# Editing a minibinder against a Eubacteriales transcriptional repressor

The target is a transcriptional repressor from Eubacteriales.

Target sequence: MQRYETKQRKRLFSFFSENPDRQFTIEELTNSIDDISLSAIYRNVNRMLRDGTIKRFQAEGQRKFLYQYVGGDCSKHLHLKCNSCGRIIHIEGEKANAVVDSVRESFDFDMDKKATMIIGECSQCK

Starting binder: DSEEYDDMLAVVADMYKDSYGSGIDMKVMISEMKKILAKLEKARDKLSPEQRRKLAILQKLVSELEAANQ

The two are predicted to dock like this:
């Protein structure tokens, strides 16, 4: 049981990490990864969401949820999402710290970077 | 153990939230959620009061989802 789950988790992780620029539906995951049950996909996706390996998105007016690799160290990153094209921009280092510090200094509020997604529109889509 | 049951409850909750957006046949989604809920119901005596409350909520939500997709 534990060994089988670990193999499935590794295959899902590899699928996401080898395709970091792509967004997937659950249907696409089920079709791309053989011999994995729907419940196992949701269990492993849920785990990956909790540990910050992937993010879940939904475009305005769309019913489909999309999942994308953001990396295992996303607790140190902020993410921007373009609502028009779906492009993900990773903010890290001093730039991410500046945003976090500004919110803390102005509002005495500590951002949860892992749970934060800033939605907007990139200049190419304006 | 309590962590295992929390994981099962979370899976159903995530499936429910994703049910309209998954791209998978709604009947298949509902069937899979019901299988997990049935396992939790069979283990009801081992659930905490909080887990039983979550189970009852999810059973109702999935039942309403099923009725809406008849």
């Amino acid at each position: 049981m534990q060994r089988y789950e670990t193999k499935q988790r590794k295959r899902l992780f590899s699928f996401f990490s080898e395709n970091p620029d792509r967004q997937f539906t659950i249907e696409e995951l089920t079709n791309s990864i053989d011999d994995i049950s729907l419940s196992a996909i949701y269990r492993n996706v849920n785990r990956m969401l909790r540990d910050g390996t992937i993010k879940r998105f939904q475009a305005e007016g769309q019913r489909k949820f999309l999942y994308q690799y953001v990396g295992g160290d996303c607790s140190k990153h902020l993410h921007l999402k373009c609502n028009s094209c779906g492009r993900i921009i990773h903010i890290e280092g001093e730039k991410a710290n500046a945003v976090v510090d500004s919110v803390r200094e102005s509002f005495d509020f500590d951002m949860d970077k892992k749970a934060t997604m800033i939605i907007g529109e990139c200049s190419q889509c304006k | 153990d309590s962590e295992e049951y929390d994981d099962m409850l979370a899976v159903v909750a995530d499936m429910y939230k994703d049910s309209y957006g998954s791209g998978i046949d709604m009947k298949v989604m509902i069937s899979e959620m019901k299988k997990i809920l049935a396992k939790l119901e069979k283990a009801r005596d081992k659930l905490s009061p909080e887990q039983r409350r979550k189970l009852a909520i999810l059973q109702k939500l999935v039942s309403e989802l099923e009725a809406a997709n008849q």

Every structure and binding outcome here comes from a computed prediction, not a measurement.

## 1. What do D18N and G21A do together?

Binder Asp18 hydrogen-bonds to target Tyr42 and touches Phe65, whose backbone pairs with binder Gly21. Predicted binding is reduced, so the starting design remains the reference, the best so far. Ala21 keeps the backbone bond, but Asn18 loses Tyr42, a possible cause.

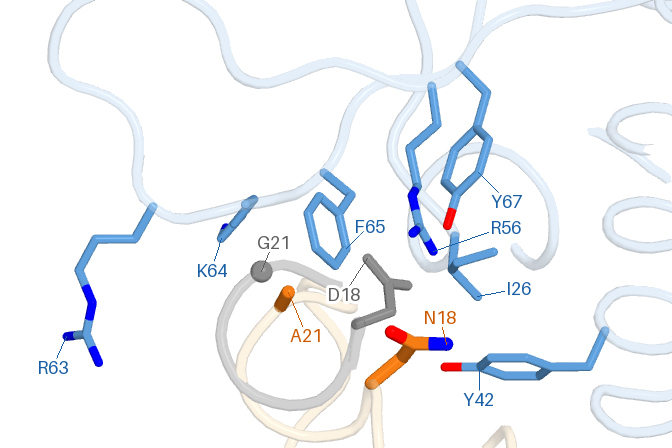
D18N and G21A near target Tyr42 and Phe65, with old side chains gray, new ones orange and target residues blue. The close-ups each come from a single predicted structure, whose polar contacts are dashed; the text goes by what most predictions agree on, which may be fewer bonds.

## 2. How do V11D, K17M and M29F fare?

Binder Val11 rests against target Tyr42 and Arg43, Lys17 lies near target Arg56, and Met29 meets Tyr42. The mutant scores below the reference and cannot be placed reliably. Burying a charge at position 11 may contribute.

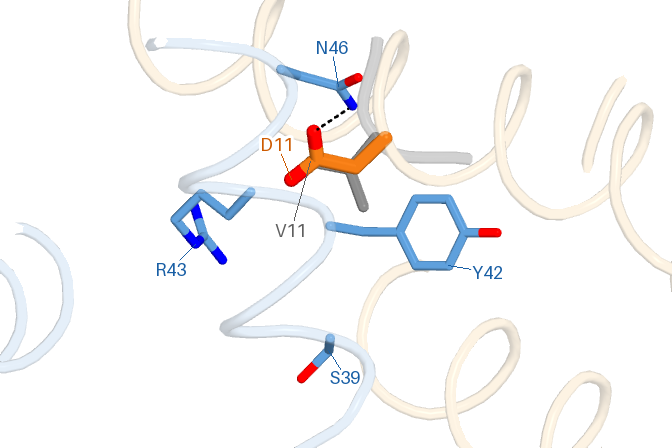
V11D beside target Tyr42 and Arg43.

## 3. What follows from removing a hydroxyl with Y20F?

Binder Tyr20 lies against target Arg63. Predicted binding is essentially unchanged, and the edit is not kept. Phe20 only grazes Arg63, suggesting that the hydroxyl adds little.

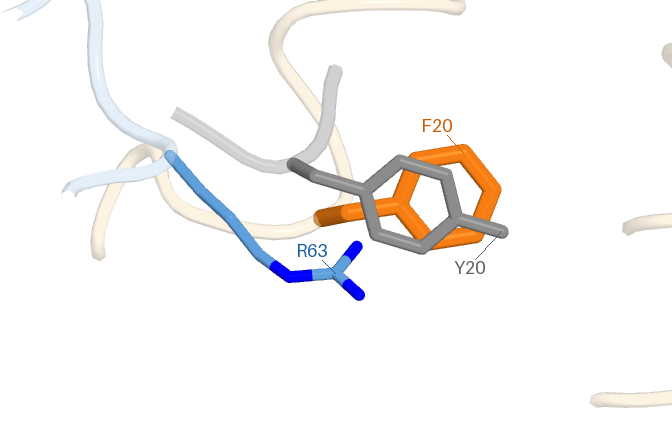
Y20F beside target Arg63.

## 4. What does K17Y change?

Binder Lys17 holds its positive charge close to target Arg56. Predicted binding is improved, and this mutant becomes the reference. Tyr17 hydrogen-bonds to target Gln58, makes a backbone hydrogen bond with Arg63, and nestles against both, plus Lys64 and Phe65. It probably replaces repulsion with a well-fitting polar ring.

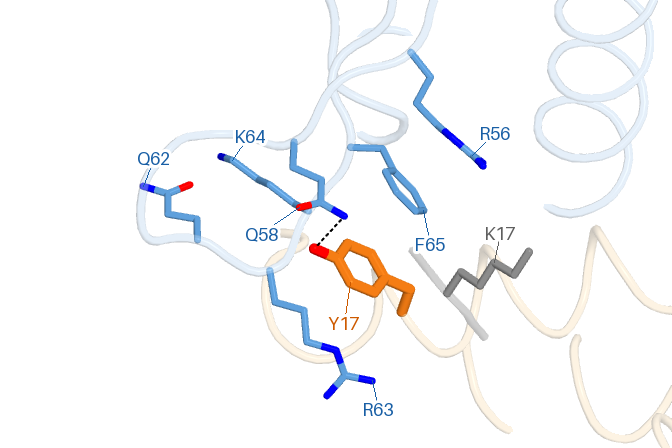
K17Y among target Arg56, Gln58, Arg63 and Phe65.

## 5. How does the larger ring of Y17W compare?

Binder Tyr17 bonds to target Gln58 and Arg63 and touches Lys64 and Phe65. Predicted affinity is lower with tryptophan. Trp17 still meets Gln58 and Phe65 but makes neither hydrogen bond, so the site seems to favor tyrosine's shape and hydroxyl.

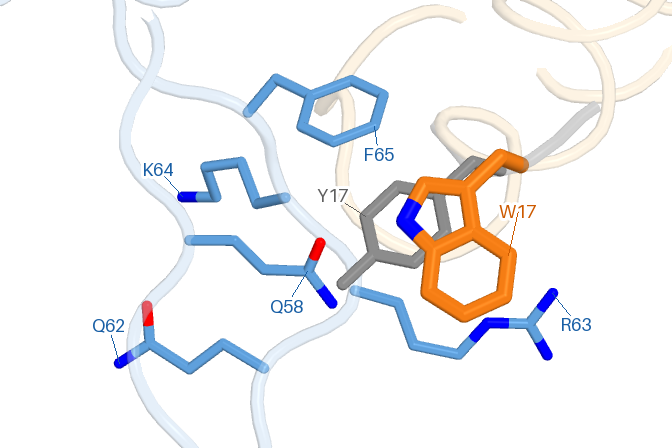
Y17W near target Gln58 and Phe65.

## 6. What happens with M15A and D18E?

Binder Met15 covers target Leu38 and Tyr42, while Asp18 bonds to Tyr42 and the target's Phe65 backbone. This mutant is expected to be a weaker binder. Glu18 keeps both bonds, whereas Ala15 no longer reaches Leu38, so lost hydrophobic contact is a plausible cause.

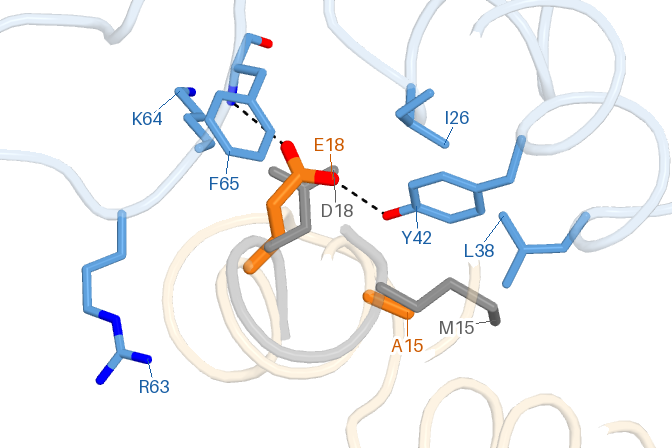
D18E and M15A near target Leu38, Tyr42 and Phe65.

## 7. Where do A10F, Y16N and I24L lead?

Binder Ala10 brushes target Asn46, Tyr16 has a backbone hydrogen bond with target Arg63, and loop residue Ile24 meets target Glu27 and Leu38. Predicted binding is reduced. Asn16 loses the bond, Phe10 makes only glancing contacts, and Leu24 keeps the same partners. No single edit can be blamed.

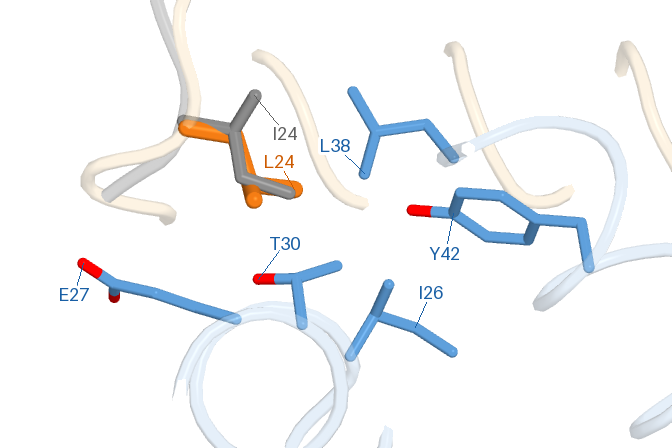
I24L beside target Glu27 and Leu38.

## 8. What is the effect of E3Q, M15A and Y17N?

Binder Glu3 forms a salt bridge with target Arg50, Met15 contacts target Leu38 and Tyr42, and Tyr17 sits by target Gln58 and Phe65. The mutant scores far below the reference, with no dependable model of the complex. Shrinking two large interface side chains together probably removes too much contact.

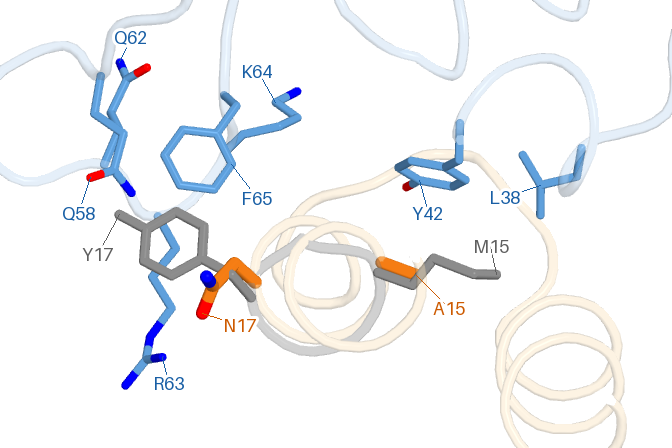
Y17N and M15A near target Leu38, Tyr42, Gln58 and Phe65.

## 9. What does E3S do on its own?

Binder Glu3, near the start of the first helix, pairs with target Arg50. Predicted affinity is about the same, and Glu3 stays. Ser3 makes no lasting contact, so the salt bridge appears dispensable, perhaps because water competes for it.

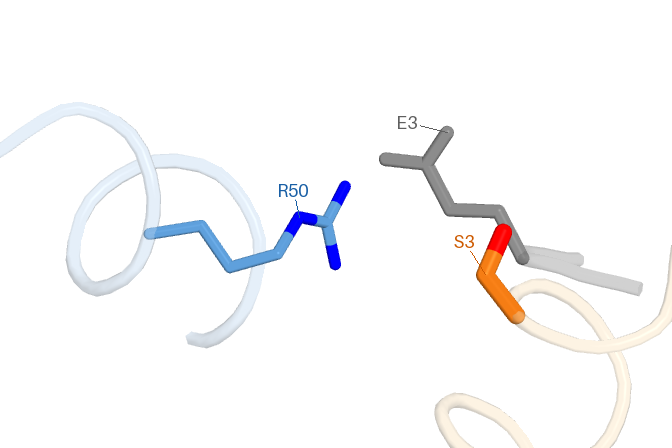
E3S near target Arg50.

## 10. And what about E3M?

This edit swaps binder Glu3, the partner of target Arg50, for a nonpolar side chain. The mutant scores about level with the reference, which is retained. Met3 only skims Arg50, again suggesting a tolerant position.

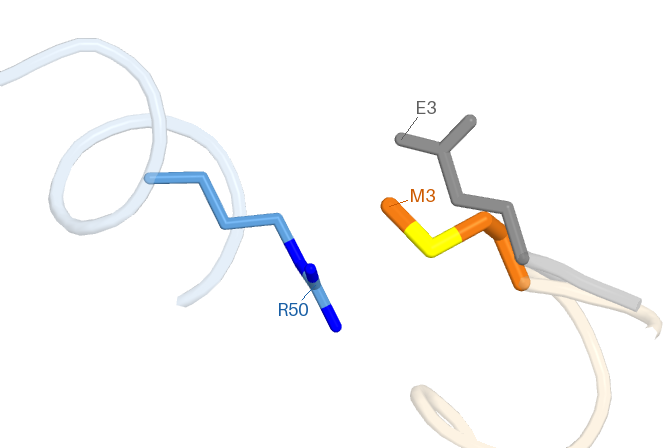
E3M near target Arg50.

## 11. How do M15A, Y17D and Y20W combine?

Binder Met15 leans on target Leu38 and Tyr42, Tyr17 bonds to target Gln58, and Tyr20 touches target Arg63. Predicted binding is greatly reduced. The binder's placement is too uncertain to read contacts, but losing the bulk of Met15 and Tyr17 is again a likely reason.

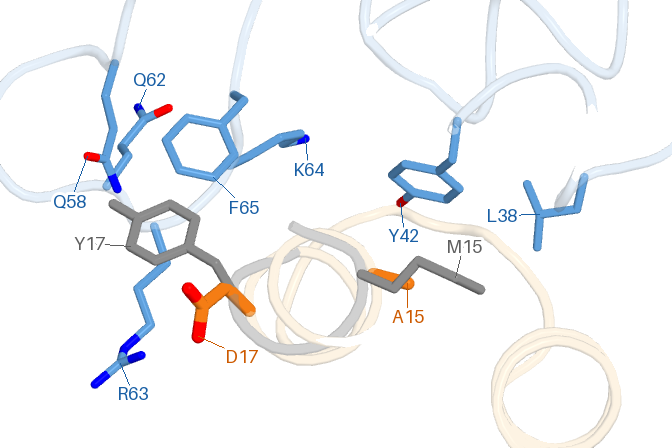
Y17D and M15A near target Leu38, Tyr42, Gln58 and Phe65.

## 12. What comes of V11D with D18Y?

Binder Val11 contacts target Tyr42 and Arg43, and Asp18 bonds to target Tyr42 and the Phe65 backbone. Predicted affinity is much lower. Asp11 gains a salt bridge to Arg43 and Tyr18 a hydrogen bond to target Arg56, yet both lose Tyr42. The new bonds apparently cannot replace the hold on that ring and on the backbone.

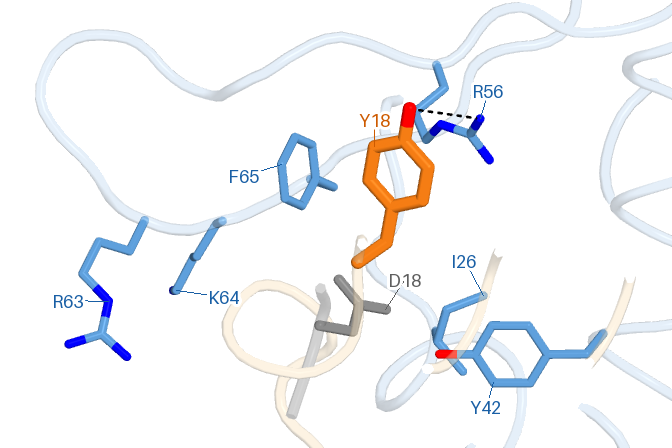
D18Y among target Tyr42, Arg56 and Phe65.

## 13. How does the design respond to D14Y, Y20F and E32N?

Binder Asp14 pairs with target Arg56 and touches Tyr42 and Phe65. Binder Tyr20 meets target Arg63, and Glu32 brushes target Leu38 and Ser39. The mutant scores below the reference. Tyr14 spreads over target Tyr42, Val45, Asn46, Leu49 and Tyr67 but gives up the salt bridge, while binder Tyr17 loses some contacts. These losses may outweigh the added surface.

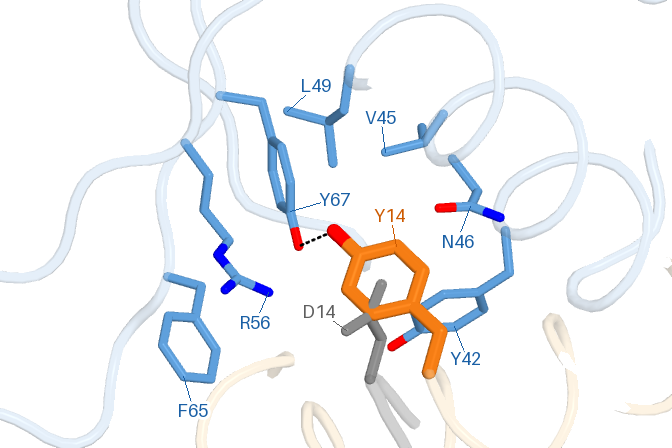
D14Y among target Tyr42, Asn46, Arg56 and Tyr67.

## 14. What do A10V, M15Q and Y16N bring?

Binder Ala10 grazes target Asn46, Met15 covers target Leu38 and Tyr42, and Tyr16 has a backbone bond with target Arg63. The mutant is expected to be a much weaker binder, and no trustworthy arrangement emerges. Polar glutamine may suit the hydrophobic patch poorly, though its effect is not isolated.

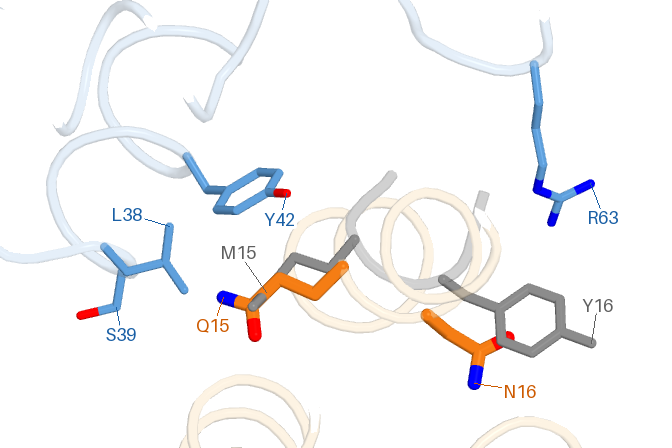
M15Q and Y16N near target Leu38, Tyr42 and Arg63.

## 15. What does D18E do alone?

Binder Asp18 hydrogen-bonds to target Tyr42 and the Phe65 backbone. Predicted affinity is higher, making this the new reference. Glu18 keeps both bonds, and its extra methylene seems to let it settle against target Lys64 and Phe65. This points to M15A as the harmful edit in mutant 6.

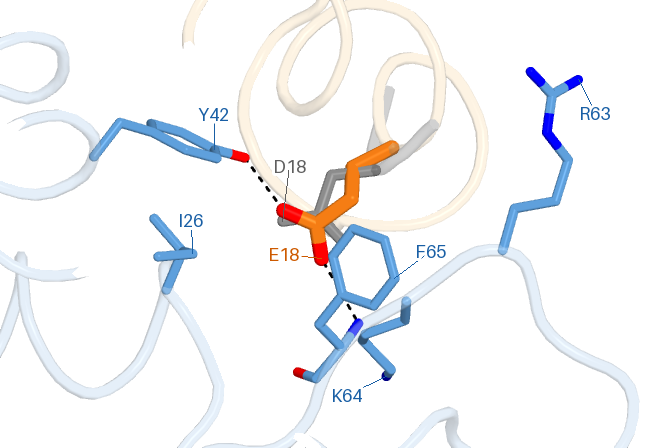
D18E among target Tyr42, Lys64 and Phe65.

## 16. How do G21D and I36L compare with the reference?

Binder Gly21 lightly touches target Arg63 and Lys64, and Ile36, on the second helix, skims target Ser39. The mutant scores above the reference, and both edits carry forward. Asp21 contacts target Gln62 and Arg63 and bonds to the Arg63 backbone, while Leu36 still only skims Ser39. An acid beside this basic loop is the likelier explanation, but neither edit is tested alone.

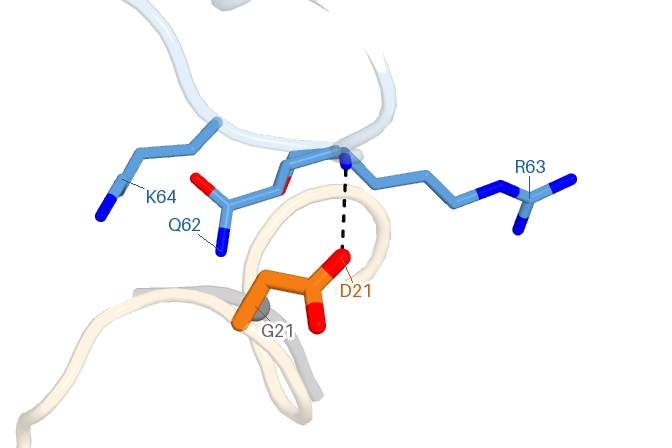
G21D beside target Gln62, Arg63 and Lys64.

## 17. What happens when M15A joins E32A?

Binder Met15 and Glu32 both rest on target Leu38, and Met15 also meets target Tyr42. Predicted binding is sharply reduced, and the complex cannot be modelled with confidence. Two alanines probably leave Leu38 poorly covered.

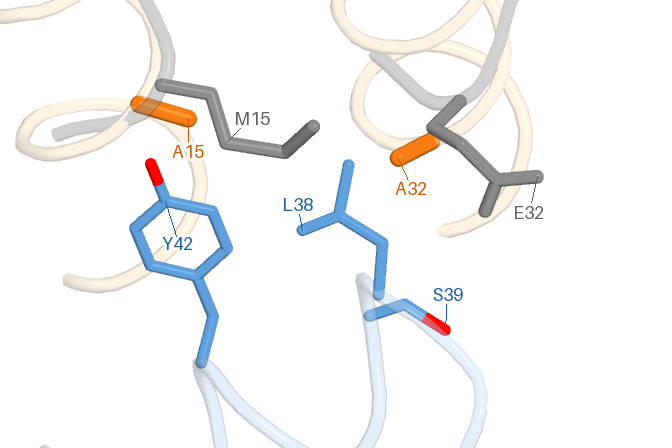
E32A and M15A near target Leu38, Ser39 and Tyr42.

## 18. What is the result of A10N, V11A and A56D?

Binder Ala10 brushes target Asn46, Val11 contacts target Tyr42 and Arg43, and Ala56, on the third helix, has no steady partner. The mutant is expected to be a stronger binder and becomes the reference. The edited positions keep the same contacts, which do not explain the gain. The smaller Ala11 may let the helices settle, since binder Asp7, Met8 and Met29 gain packing against target Arg47, Arg43 and Leu38, respectively.

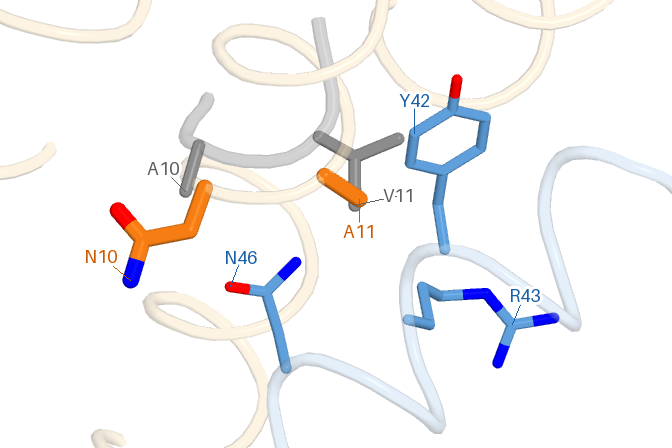
V11A and A10N beside target Tyr42, Arg43 and Asn46.

## 19. What does E18K do?

Binder Glu18 bonds to target Tyr42 and the Phe65 backbone and lies against Lys64. Predicted affinity is far lower, and the binder finds no reliable position. Lysine cannot accept hydrogen bonds as a carboxylate does, and the target's nearby basic residues probably repel it.

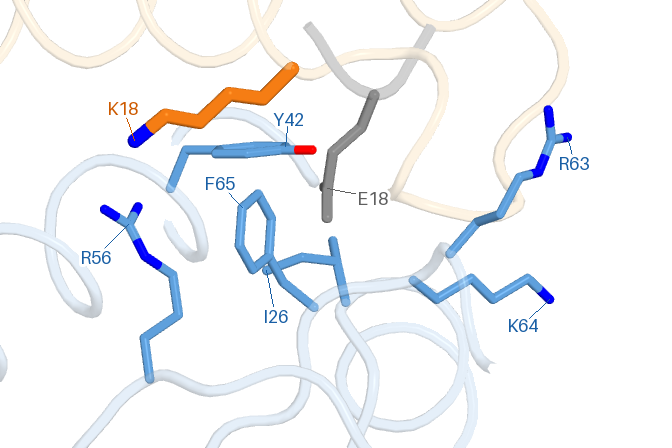
E18K among target Tyr42, Arg56, Lys64 and Phe65.

## Which design comes out on top?

Mutant 18 is the overall best, carrying A10N, V11A, K17Y, D18E, G21D, I36L and A56D. Its predicted binding is greatly improved over the start, and its interface is modelled with confidence.

Final binder: DSEEYDDMLNAVADMYYESYDSGIDMKVMISEMKKLLAKLEKARDKLSPEQRRKLDILQKLVSELEAANQ

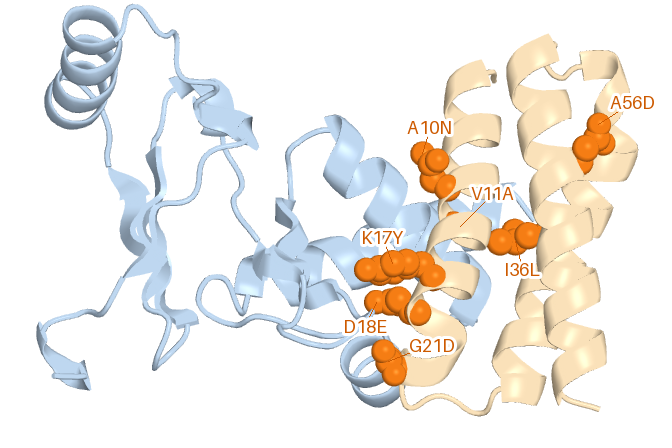
The final complex, with the target pale blue, the binder pale orange and side chains that differ from the start as orange spheres.

## What does this target want from a binder?

The predictions favor an interface carried mainly by the binder's first helix. Methionine at 15 covers target Leu38 and Tyr42. Tyrosine at 17 bonds to target Gln58 and lies against Arg63 and Phe65. An acid at 18, preferably glutamate, links target Tyr42 to the Phe65 backbone.

With less certainty, because these edits come in groups, the predictions also favor a small nonpolar residue at 11, aspartate at 14 facing target Arg56, aspartate at 21 by the target's Arg63 loop, and glutamate at 32 over target Leu38 and Ser39. Binder position 3 tolerates serine or methionine, and 20 tolerates phenylalanine.

They disfavor lysine or tryptophan at 17, alanine at 15 and especially lysine at 18. Combined edits also caution against aspartate at 11, tyrosine at 14, glutamine at 15, short polar residues at 17, and any change at 18 that gives up the hydrogen bond to target Tyr42.